Nanobody variants against a DUF5675 domain-containing protein from Prevotella

Target, the Prevotella DUF5675 domain-containing protein: MTKIILKRIAKKKDYTIGCLYVDSNFVCNTLEDTDRGLKDTDNVLYVKAHKIFGKTAIPVGTYKIELTYSPKFKRVLPLLTNVKGFSGIRIHQGNFPTDTDGCILVGMNTFKGGVFRSEEKLNKLMELLKDKKDIEIEIK

Starting nanobody (VHH), numbered sequentially along the chain: EVQLVESGGGLVQTGDSLRLSCAASGSITSTYGMAWFRQAPGKQRELVARVPSDGGTTYADFAKVRFTISRDTAKQTVYLQMSSLRPEDTAVYYCAVEDGYKFYWGQGTQVTVSS

Predicted structure:
């Protein structure tokens, strides 16, 4: 099993910065929308009532990842499965919170409120995940 | 390769206005965005304003009232109109081009606001 850890390290009004590790090795930073304290143990109705569409980071917890083709991005990307109250949650490229509706963006947090080198870091992540059959992400 | 040339910085007094310009040249796709960032001494570089390729504008909270970003697509130029300047606005202002998810940075132009 390949284990991804996303440690959310800065939770701000309009965005969340994290650190992403694959099998304990640091890979990149992450950028998500606002962390509203949601957990994967919350009731789905609670999650839906407390999220703001396009502006809410997914609940903390553990999710299975499938590498599937994204028509929107025209490439294979990680898809998080069974995310309560959210659909279509992927790890993908982007630089600002407005580049996603709840997905996880990857890059390096070299400027405030965003990530740089997003496509480069996504490609690196995909190299680490290709040919893996059992991938899990823990968000904490 | 993209080349960015900023101009319009300088030393001004509190309450003054300045207009920054940035012209982009080189290999840019027809669908690109432009932005202004700033970096004060000892601080992390931060977004001031952004015009993505789809035309929506985004402003940092400190900029929403006093600054206006605009672009001239024909000239591949972005402008930042800054009004009611304060000493806190003292920084190097950087132009950026977003071509896809690639960022290209200019060399920066110094804006200094004296009290």
């Amino acid at each position: 099993m390949t284990k991804i850890i996303l440690k959310r390290i800065a939770k701000k009004k309009d965005y969340t910065i994290g650190c992403l590790y694959v099998d304990s090795n640091f890979v990149c930073n992450t950028l998500e929308d606002t962390d509203r304290g949601l957990k994967d143990t919350d009731n789905v109705l609670y999650v839906k009532a407390h999220k703001i569409f396009g502006k809410t980071a997914i609940p903390v917890g553990t999710y299975k990842i499938e590498l599937t083709y994204s028509p929107k991005f025209k490439r294979v990307l990680p898809l998080l499965t069974n995310v309560k109250g959210f659909s279509g949650i992927r790890i993908h490229q982007g630089n600002f919170p407005t580049d996603t509706d709840g997905c996880i963006l990857v890059g390096m947090n070299t400027f405030k409120g965003g990530v740089f080198r997003s496509e480069e870091k996504l490609n690196k992540l995909m190299e680490l995940l290709k040919d893996k059959k059992d991938i899990e992400i823990e968000i904490k | 390769e993209v080349q960015l040339v900023e101009s319009g910085g300088g030393l001004v007094q509190t309450g003054d206005s300045l207009r920054l310009s940035c012209a982009a040249s080189g290999s840019i796709t027809s669908t690109y965005g432009m932005a202004w960032f700033r970096q004060a001494p000892g601080k992390q570089r931060e977004l001031v304003a952004r015009v993505p390729s789809d035309g929506g504008t985004t402003y940092a909270d400190f900029a929403k009232v006093r600054f206006t970003i605009s672009r001239d697509t024909a000239k591949q130029t972005v402008y930042l109109q800054m009004s009611s300047l304060r000493p806190e606005d003292t920084a190097v202002y950087y132009c950026a081009v977003e071509d896809g998810y690639k960022f290209y940075w200019g060399q920066g132009t110094q804006v200094t606001v004296s009290s």

Every structure and outcome here is a computed prediction, and none rests on a measurement.

1. The first mutant combines p.Arg50Lys, p.Tyr101Asp and p.Phe103Met, and by the model's reckoning it binds more weakly than the baseline, the starting nanobody. There, Arg50 in CDR2 lies against target Phe96, hydrogen-bonds to target Thr98 and forms a salt bridge with target Asp99. In CDR3, Tyr101 covers the target's Gln93 and Gly94, while Phe103 meets its Asn95, Phe96 and Phe116. The mutant has no dependable placement, so the cost of each edit is unknown.

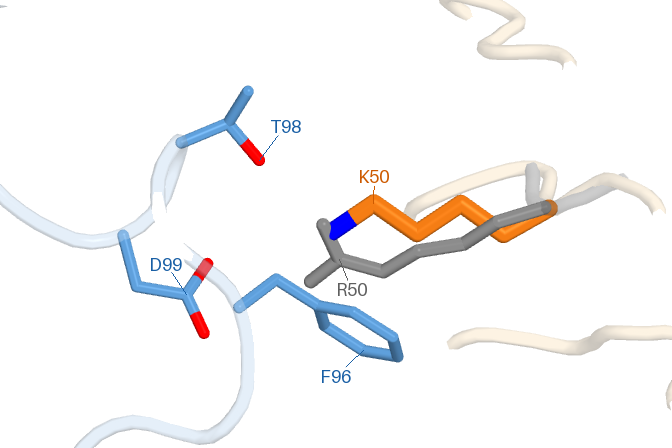
The p.Arg50Lys edit near target Phe96, Thr98 and Asp99, overlaid on the baseline pose, with the old side chain gray, the new one orange and target residues blue. Dashes in these pictures mark polar contacts in a single prediction; the text counts only contacts that most of the models share.

2. The combination of p.Arg50Lys, p.Tyr101Arg and p.Phe103Tyr seems to diminish predicted affinity. Again the model cannot settle on a binding mode. Lysine keeps the charge of Arg50 but lacks its flat guanidinium group, which can lie against a ring and donate hydrogen bonds at once. That may matter beside target Phe96, though either CDR3 edit could also be responsible.

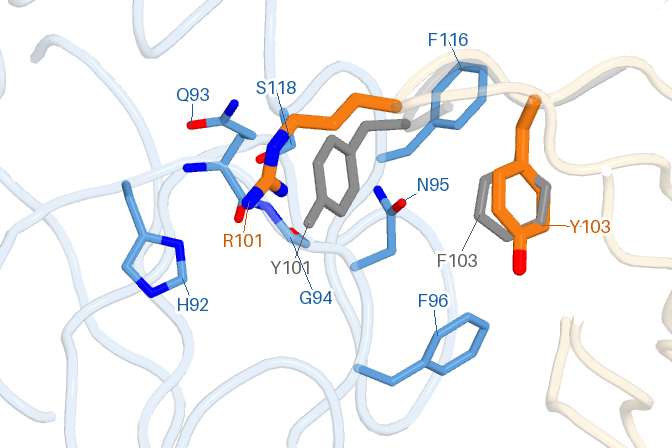
The p.Tyr101Arg and p.Phe103Tyr edits, overlaid on the baseline pose near target Gln93 to Phe96 and Phe116.

3. With p.Arg50Gln, p.Tyr101Pro and p.Phe103Lys, predicted engagement of the target wanes. No reliable complex emerges. Plausibly, proline constrains CDR3, lysine brings a charge to the target's Phe96 and Phe116 rings, and glutamine cannot reproduce the arginine's contacts.

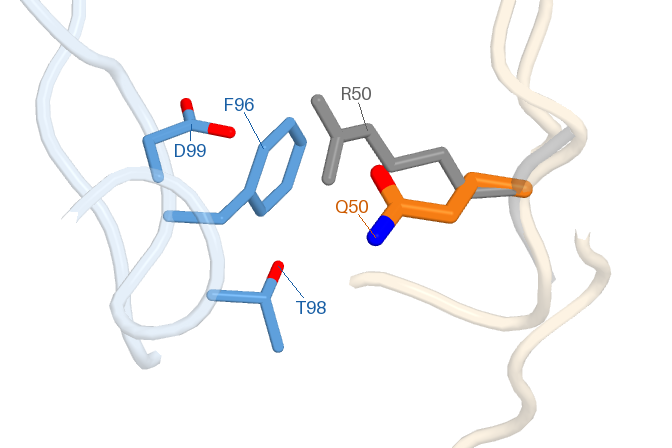
The p.Arg50Gln edit, overlaid on the baseline pose beside target Phe96, Thr98 and Asp99.

4. With p.Arg50His, p.Glu98Thr and p.Phe103Ala installed, the nanobody is expected to be an inferior binder. Its Glu98, in CDR3, only grazes target Phe96 in the baseline, whereas Arg50 and Phe103 both rest against that ring. Shortening both may leave it poorly covered, but the mutant's position is too uncertain to check.

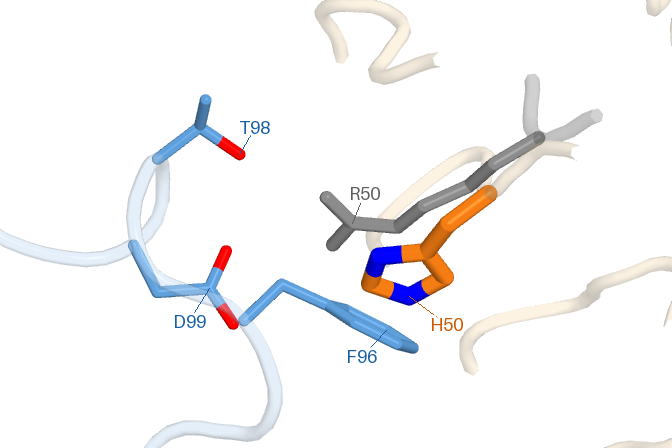
The p.Arg50His edit with target Phe96, Thr98 and Asp99.

5. Once p.Thr29Ser and p.Phe103Tyr are introduced, the modelled interaction strengthens. Position 29, in CDR1, has no persistent target contact before or after, and Tyr103 meets target Asn95, Phe96 and Phe116 just as phenylalanine does. Arg50 actually loses its hydrogen bond to target Thr98 and its salt bridge to target Asp99, so the contacts do not explain the gain. Both edits enter the baseline.

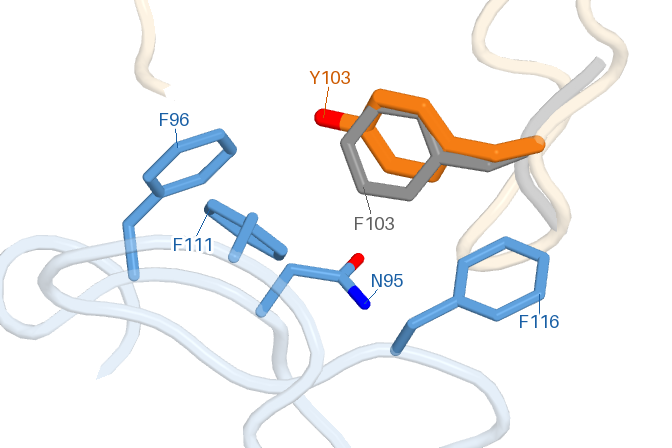
The p.Phe103Tyr edit among target Asn95, Phe96, Phe111 and Phe116.

6. The model rates the mutant carrying p.Tyr101Leu, p.Lys102Asn and p.Tyr103Leu a far weaker binder than the baseline. Lys102 has no lasting contact to lose, but the tyrosines flanking it together cover target Gln93 to Phe96 and Phe116. Both rings go at once, and no convincing docked arrangement remains to show what the leucines do.

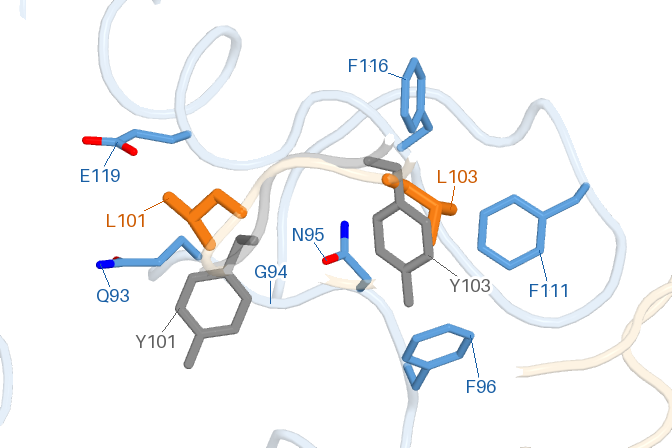
The p.Tyr101Leu and p.Tyr103Leu edits near target Gln93 to Phe96, Phe111 and Phe116.

7. The pair p.Lys102Asn and p.Tyr103Leu seems to leave predicted affinity roughly intact. Asn102 gains a hydrogen bond to target Glu119, and Leu103 trades contact with target Phe96 for Phe111 while keeping Asn95 and Phe116. The binder's Glu98 now leans on target Phe96, Arg50 regains target Thr98, and Tyr101 shifts from target Asn95 to Phe73. The rearrangement brings no clear benefit, and the baseline stays. Since mutant 6 differs only by p.Tyr101Leu, that edit is costly in this particular background.

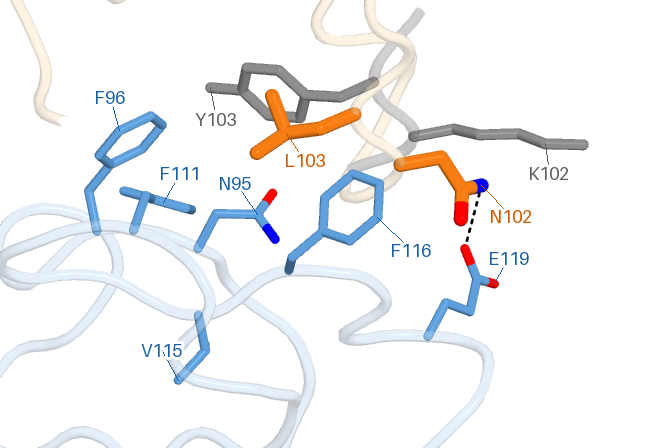
The p.Tyr103Leu and p.Lys102Asn edits with target Asn95, Phe96, Phe111, Phe116 and Glu119.

8. Computed engagement falls sharply with p.Glu98Gln and p.Tyr101Leu. The first removes a charge at the edge of target Phe96, and the second removes the ring lying over target Gln93, Gly94 and Asn95. The model cannot place this mutant reliably. It shares Leu101 with mutant 6, which suggests that the loop as it stands copes badly with that substitution.

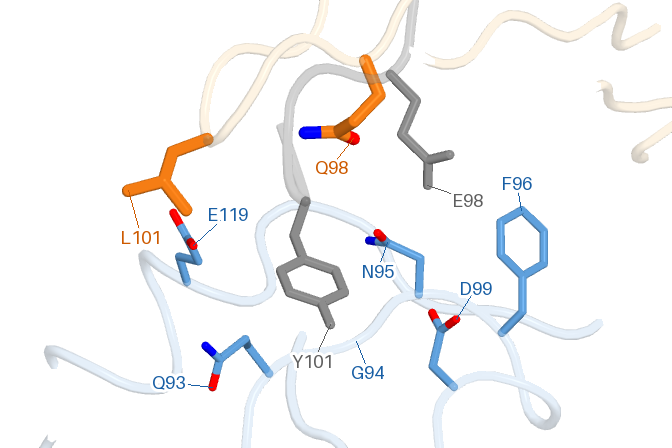
The p.Tyr101Leu and p.Glu98Gln edits, overlaid on the baseline pose near target Gln93 to Phe96 and Asp99.

9. With p.Glu98Gln and p.Lys102Asn in place, the prediction is an inferior binder. Neither original side chain makes much contact with the target, and the mutant has no trustworthy binding geometry, so the contacts offer no explanation. Both tyrosines are still present, and keeping them is evidently not enough.

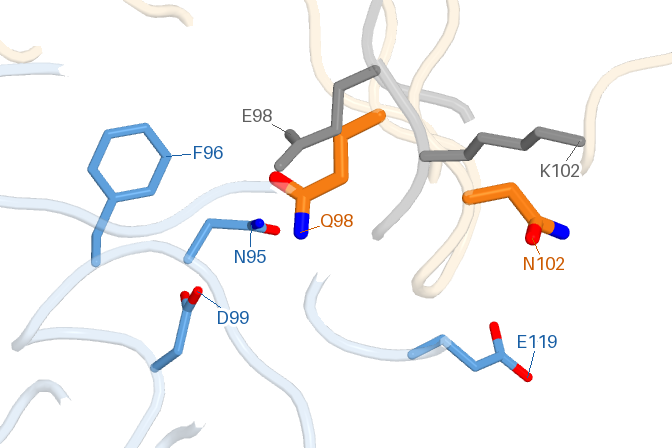
The p.Glu98Gln and p.Lys102Asn edits with target Asn95, Phe96, Asp99 and Glu119.

10. Once p.Glu98Gln and p.Tyr103Leu are introduced together, the predicted interaction strengthens greatly. Where glutamate only brushes target Phe96, the binder's Gln98 sits against it and hydrogen-bonds to target Asn95 and Asp99. An amide can donate a hydrogen bond to aspartate, which a charged glutamate would repel. Leu103 keeps the tyrosine's partners and adds target Phe111, which framework Trp105 now reaches too. Arg50 recovers its bond to target Thr98, while Tyr101 leaves target Asn95.

Neither edit gives a gain when paired with p.Lys102Asn, so they may depend on each other, perhaps because the smaller leucine lets the glutamine settle in. Both are carried forward.

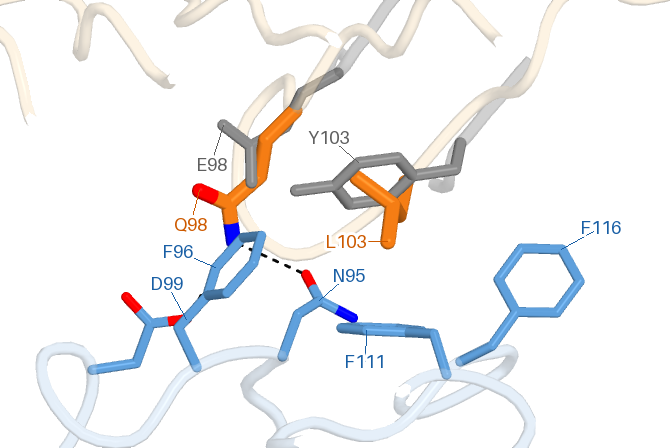
The p.Tyr103Leu and p.Glu98Gln edits with target Asn95, Phe96, Asp99, Phe111 and Phe116.

11. By the model's reckoning, the mutant with p.Arg50Tyr and p.Tyr101Phe binds far more weakly than the baseline. Tyr50 still touches target Phe96, but hydrogen-bonds to target Asp99 instead of Thr98. Phe101 keeps target Gln93, Gly94 and Asp99, loses Phe73 and adds a backbone hydrogen bond to Asn95.

The framework contacts change too. Leu47 gains contact with target Phe96 and a backbone bond to target Lys112, but Glu46 loses its salt bridge to that lysine, Trp105 leaves target Phe116, and Asp61 approaches the like-charged target Asp14. The nanobody may be sitting at a less favorable angle.

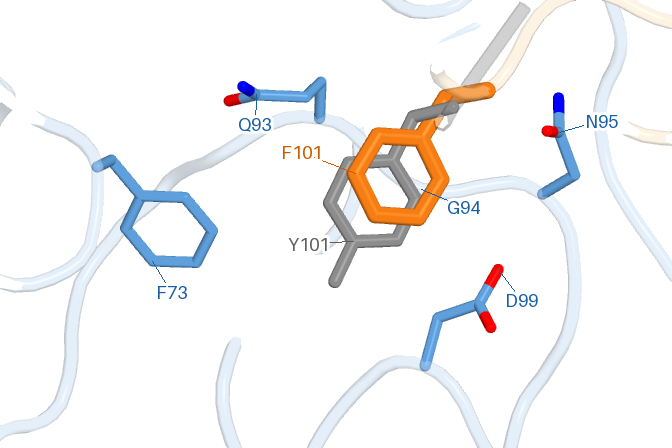
The p.Tyr101Phe edit with target Phe73, Gln93, Gly94, Asn95 and Asp99.

12. Combining p.Arg50Asn and p.Gln98Ile appears to cut predicted affinity severely. Isoleucine's side chain cannot make the glutamine's hydrogen bonds to target Asn95 and Asp99, and asparagine is probably too short to stand in for arginine at target Phe96 and Thr98. These remain inferences, since the model finds no well-defined complex.

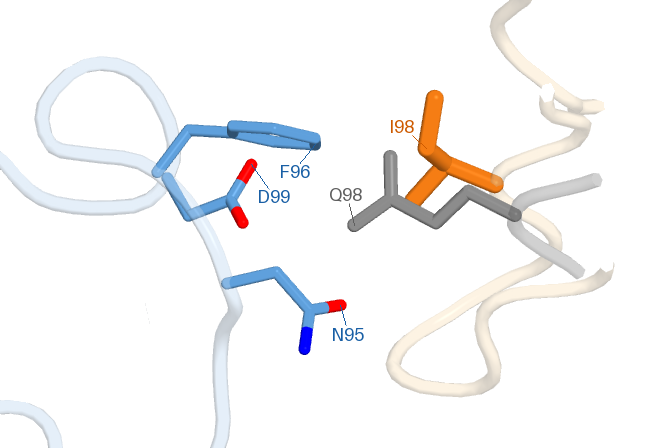
The p.Gln98Ile edit beside target Asn95, Phe96 and Asp99.

13. Modelled engagement drops steeply with p.His substitutions at both sites, p.Arg50His and p.Tyr101His. The baseline's Arg50 spans target Phe96 and Thr98, and Tyr101 touches target Phe73, Gln93, Gly94 and Asp99. Histidine is shorter than either and usually uncharged, so it may fill these places poorly. The mutant's orientation is unresolved, and the two effects cannot be separated.

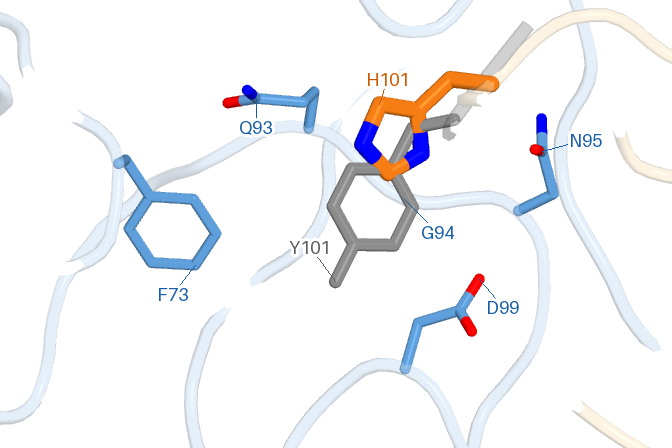
The p.Tyr101His edit with target Phe73, Gln93 to Asn95 and Asp99.

14. With p.Ile28Leu, p.Gly100Asn and p.Tyr101Leu installed, the nanobody is predicted to be a superior binder. Position 28, in CDR1, still has no regular target contact, while Asn100 just reaches target Gln93, which the glycine does not. Leu101 gives up target Phe73, keeps Gln93, Gly94 and Asp99, and gains a backbone hydrogen bond to Gln93. The Glu46 salt bridge to target Lys112 disappears.

Leu101 fares very differently here than in mutants 6 and 8, possibly because Asn100, or Gln98 and Leu103 together, shape the loop to suit it. No edit can take sole credit, and all three join the baseline.

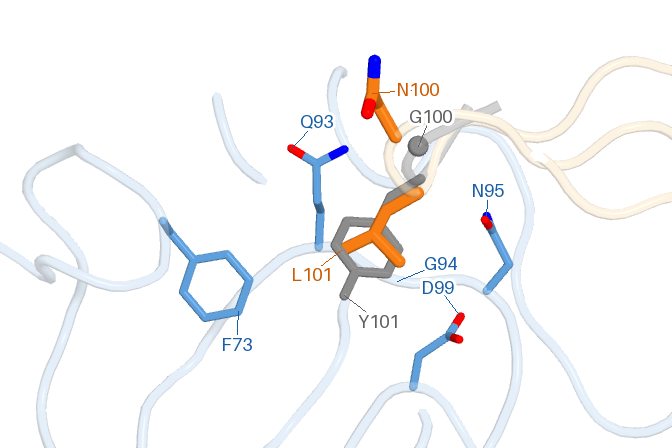
The p.Tyr101Leu and p.Gly100Asn edits with target Phe73, Gln93 to Asn95 and Asp99.

15. Once p.Gln98Glu, p.Leu101Tyr and p.Leu103Phe restore the starting residues at those positions, the computed interaction weakens greatly. The binder's Glu98 touches target Asn95 and Phe96, but loses the glutamine's hydrogen bonds and puts a negative charge near target Asp99. Tyr101 lacks the backbone bond to target Gln93 and the contact with Asp99. Phe103 misses target Phe111, as do framework Arg45 and Trp105. Charge repulsion and poorer coverage of that ring probably both contribute.

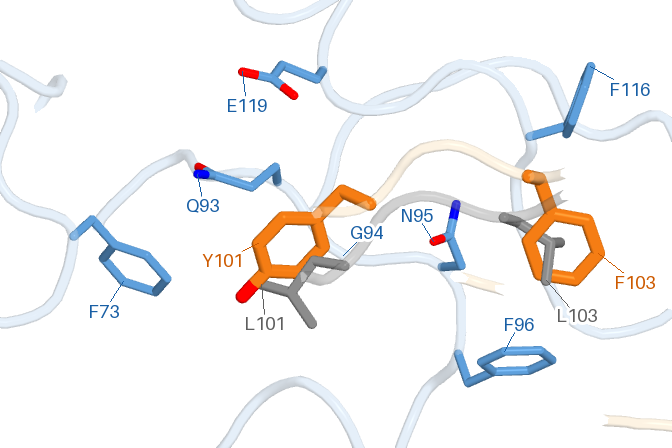
The p.Leu101Tyr and p.Leu103Phe edits near target Phe73, Gln93 to Phe96 and Phe116.

16. The model rates the mutant with p.Thr31Asn and p.Asp54Ser about as good a binder as the baseline. These CDR1 and CDR2 positions make no consistent target contact with either the old or the new side chains, which fits the result. The backbone bond from Leu101 to target Gln93 disappears without clear cost, so it may be dispensable. The baseline is kept.

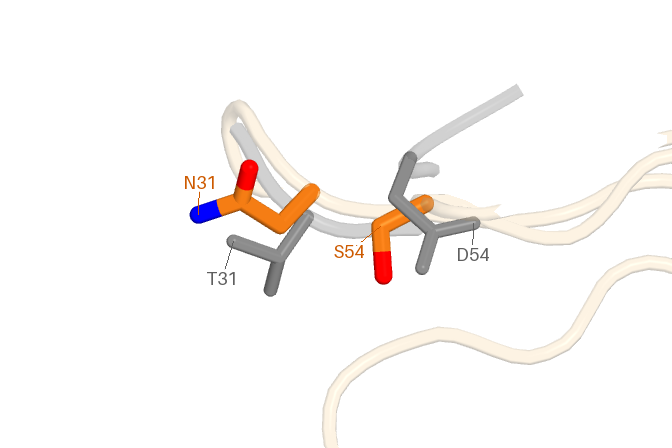
The p.Thr31Asn and p.Asp54Ser edits, with no target residue close enough to draw.

17. The pair p.Arg50Asn and p.Leu103Arg seems to reduce predicted affinity drastically. It shortens the side chain that reaches target Thr98, and puts a long, charged one where leucine nestles among target Phe96, Phe111 and Phe116. Burying that charge is likely to be costly, although the model offers no credible arrangement to inspect.

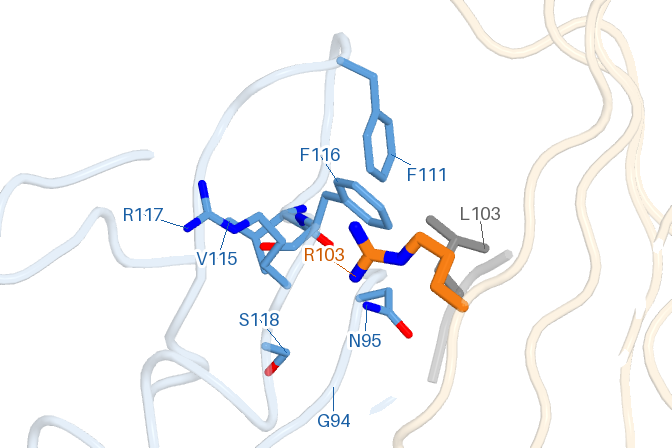
The p.Leu103Arg edit, overlaid on the baseline pose near target Asn95, Phe111 and Phe116.

The best design overall is mutant 14, which differs from the start by p.Ile28Leu, p.Thr29Ser, p.Glu98Gln, p.Gly100Asn, p.Tyr101Leu and p.Phe103Leu. It is predicted to bind far better than the starting nanobody, with moderate confidence in the modelled interface.

Final sequence: EVQLVESGGGLVQTGDSLRLSCAASGSLSSTYGMAWFRQAPGKQRELVARVPSDGGTTYADFAKVRFTISRDTAKQTVYLQMSSLRPEDTAVYYCAVQDNLKLYWGQGTQVTVSS

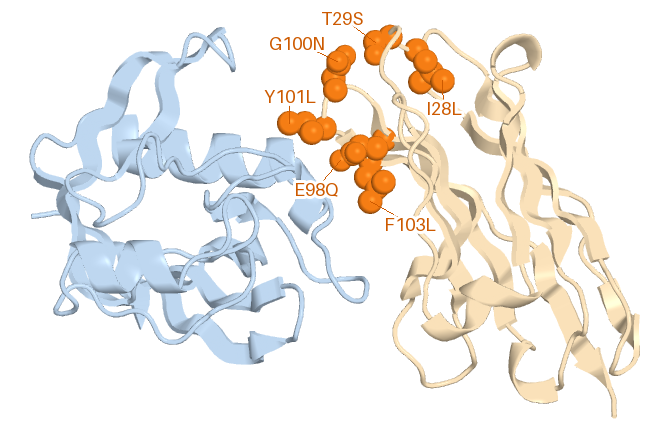
The whole final complex, with the target pale blue, the binder pale orange and the side chains that differ from the start as orange spheres.

The predictions favor a binder that covers the target's loop phenylalanines, Phe96, Phe111 and Phe116, with hydrophobic side chains. Leu103 reaches across this cluster, supported by framework Phe37 and Trp105. Framework Gln44, Arg45 and Glu46 meet the target around Phe111 and Lys112, with a backbone hydrogen bond from Arg45 to the lysine. None of these framework positions is varied here, so their best side chains are unknown.

Beside the cluster, the predictions favor hydrogen-bond donors. Binder position 98 does best as a neutral glutamine facing target Asn95 and Asp99, provided Leu103 accompanies it. Arg50 lies over target Phe96 and bonds to target Thr98, and every mutant replacing it scores worse, though always with other edits present. Leucine at binder position 101 suits target Gln93 and Gly94 only in the tested loop that also has Gln98, Asn100 and Leu103.

The predictions argue against replacing Arg50, leaving an acid next to target Asp99, or putting a charge at binder position 103. They also warn against judging CDR3 edits separately, since the same substitution can accompany a gain in one loop and a loss in another.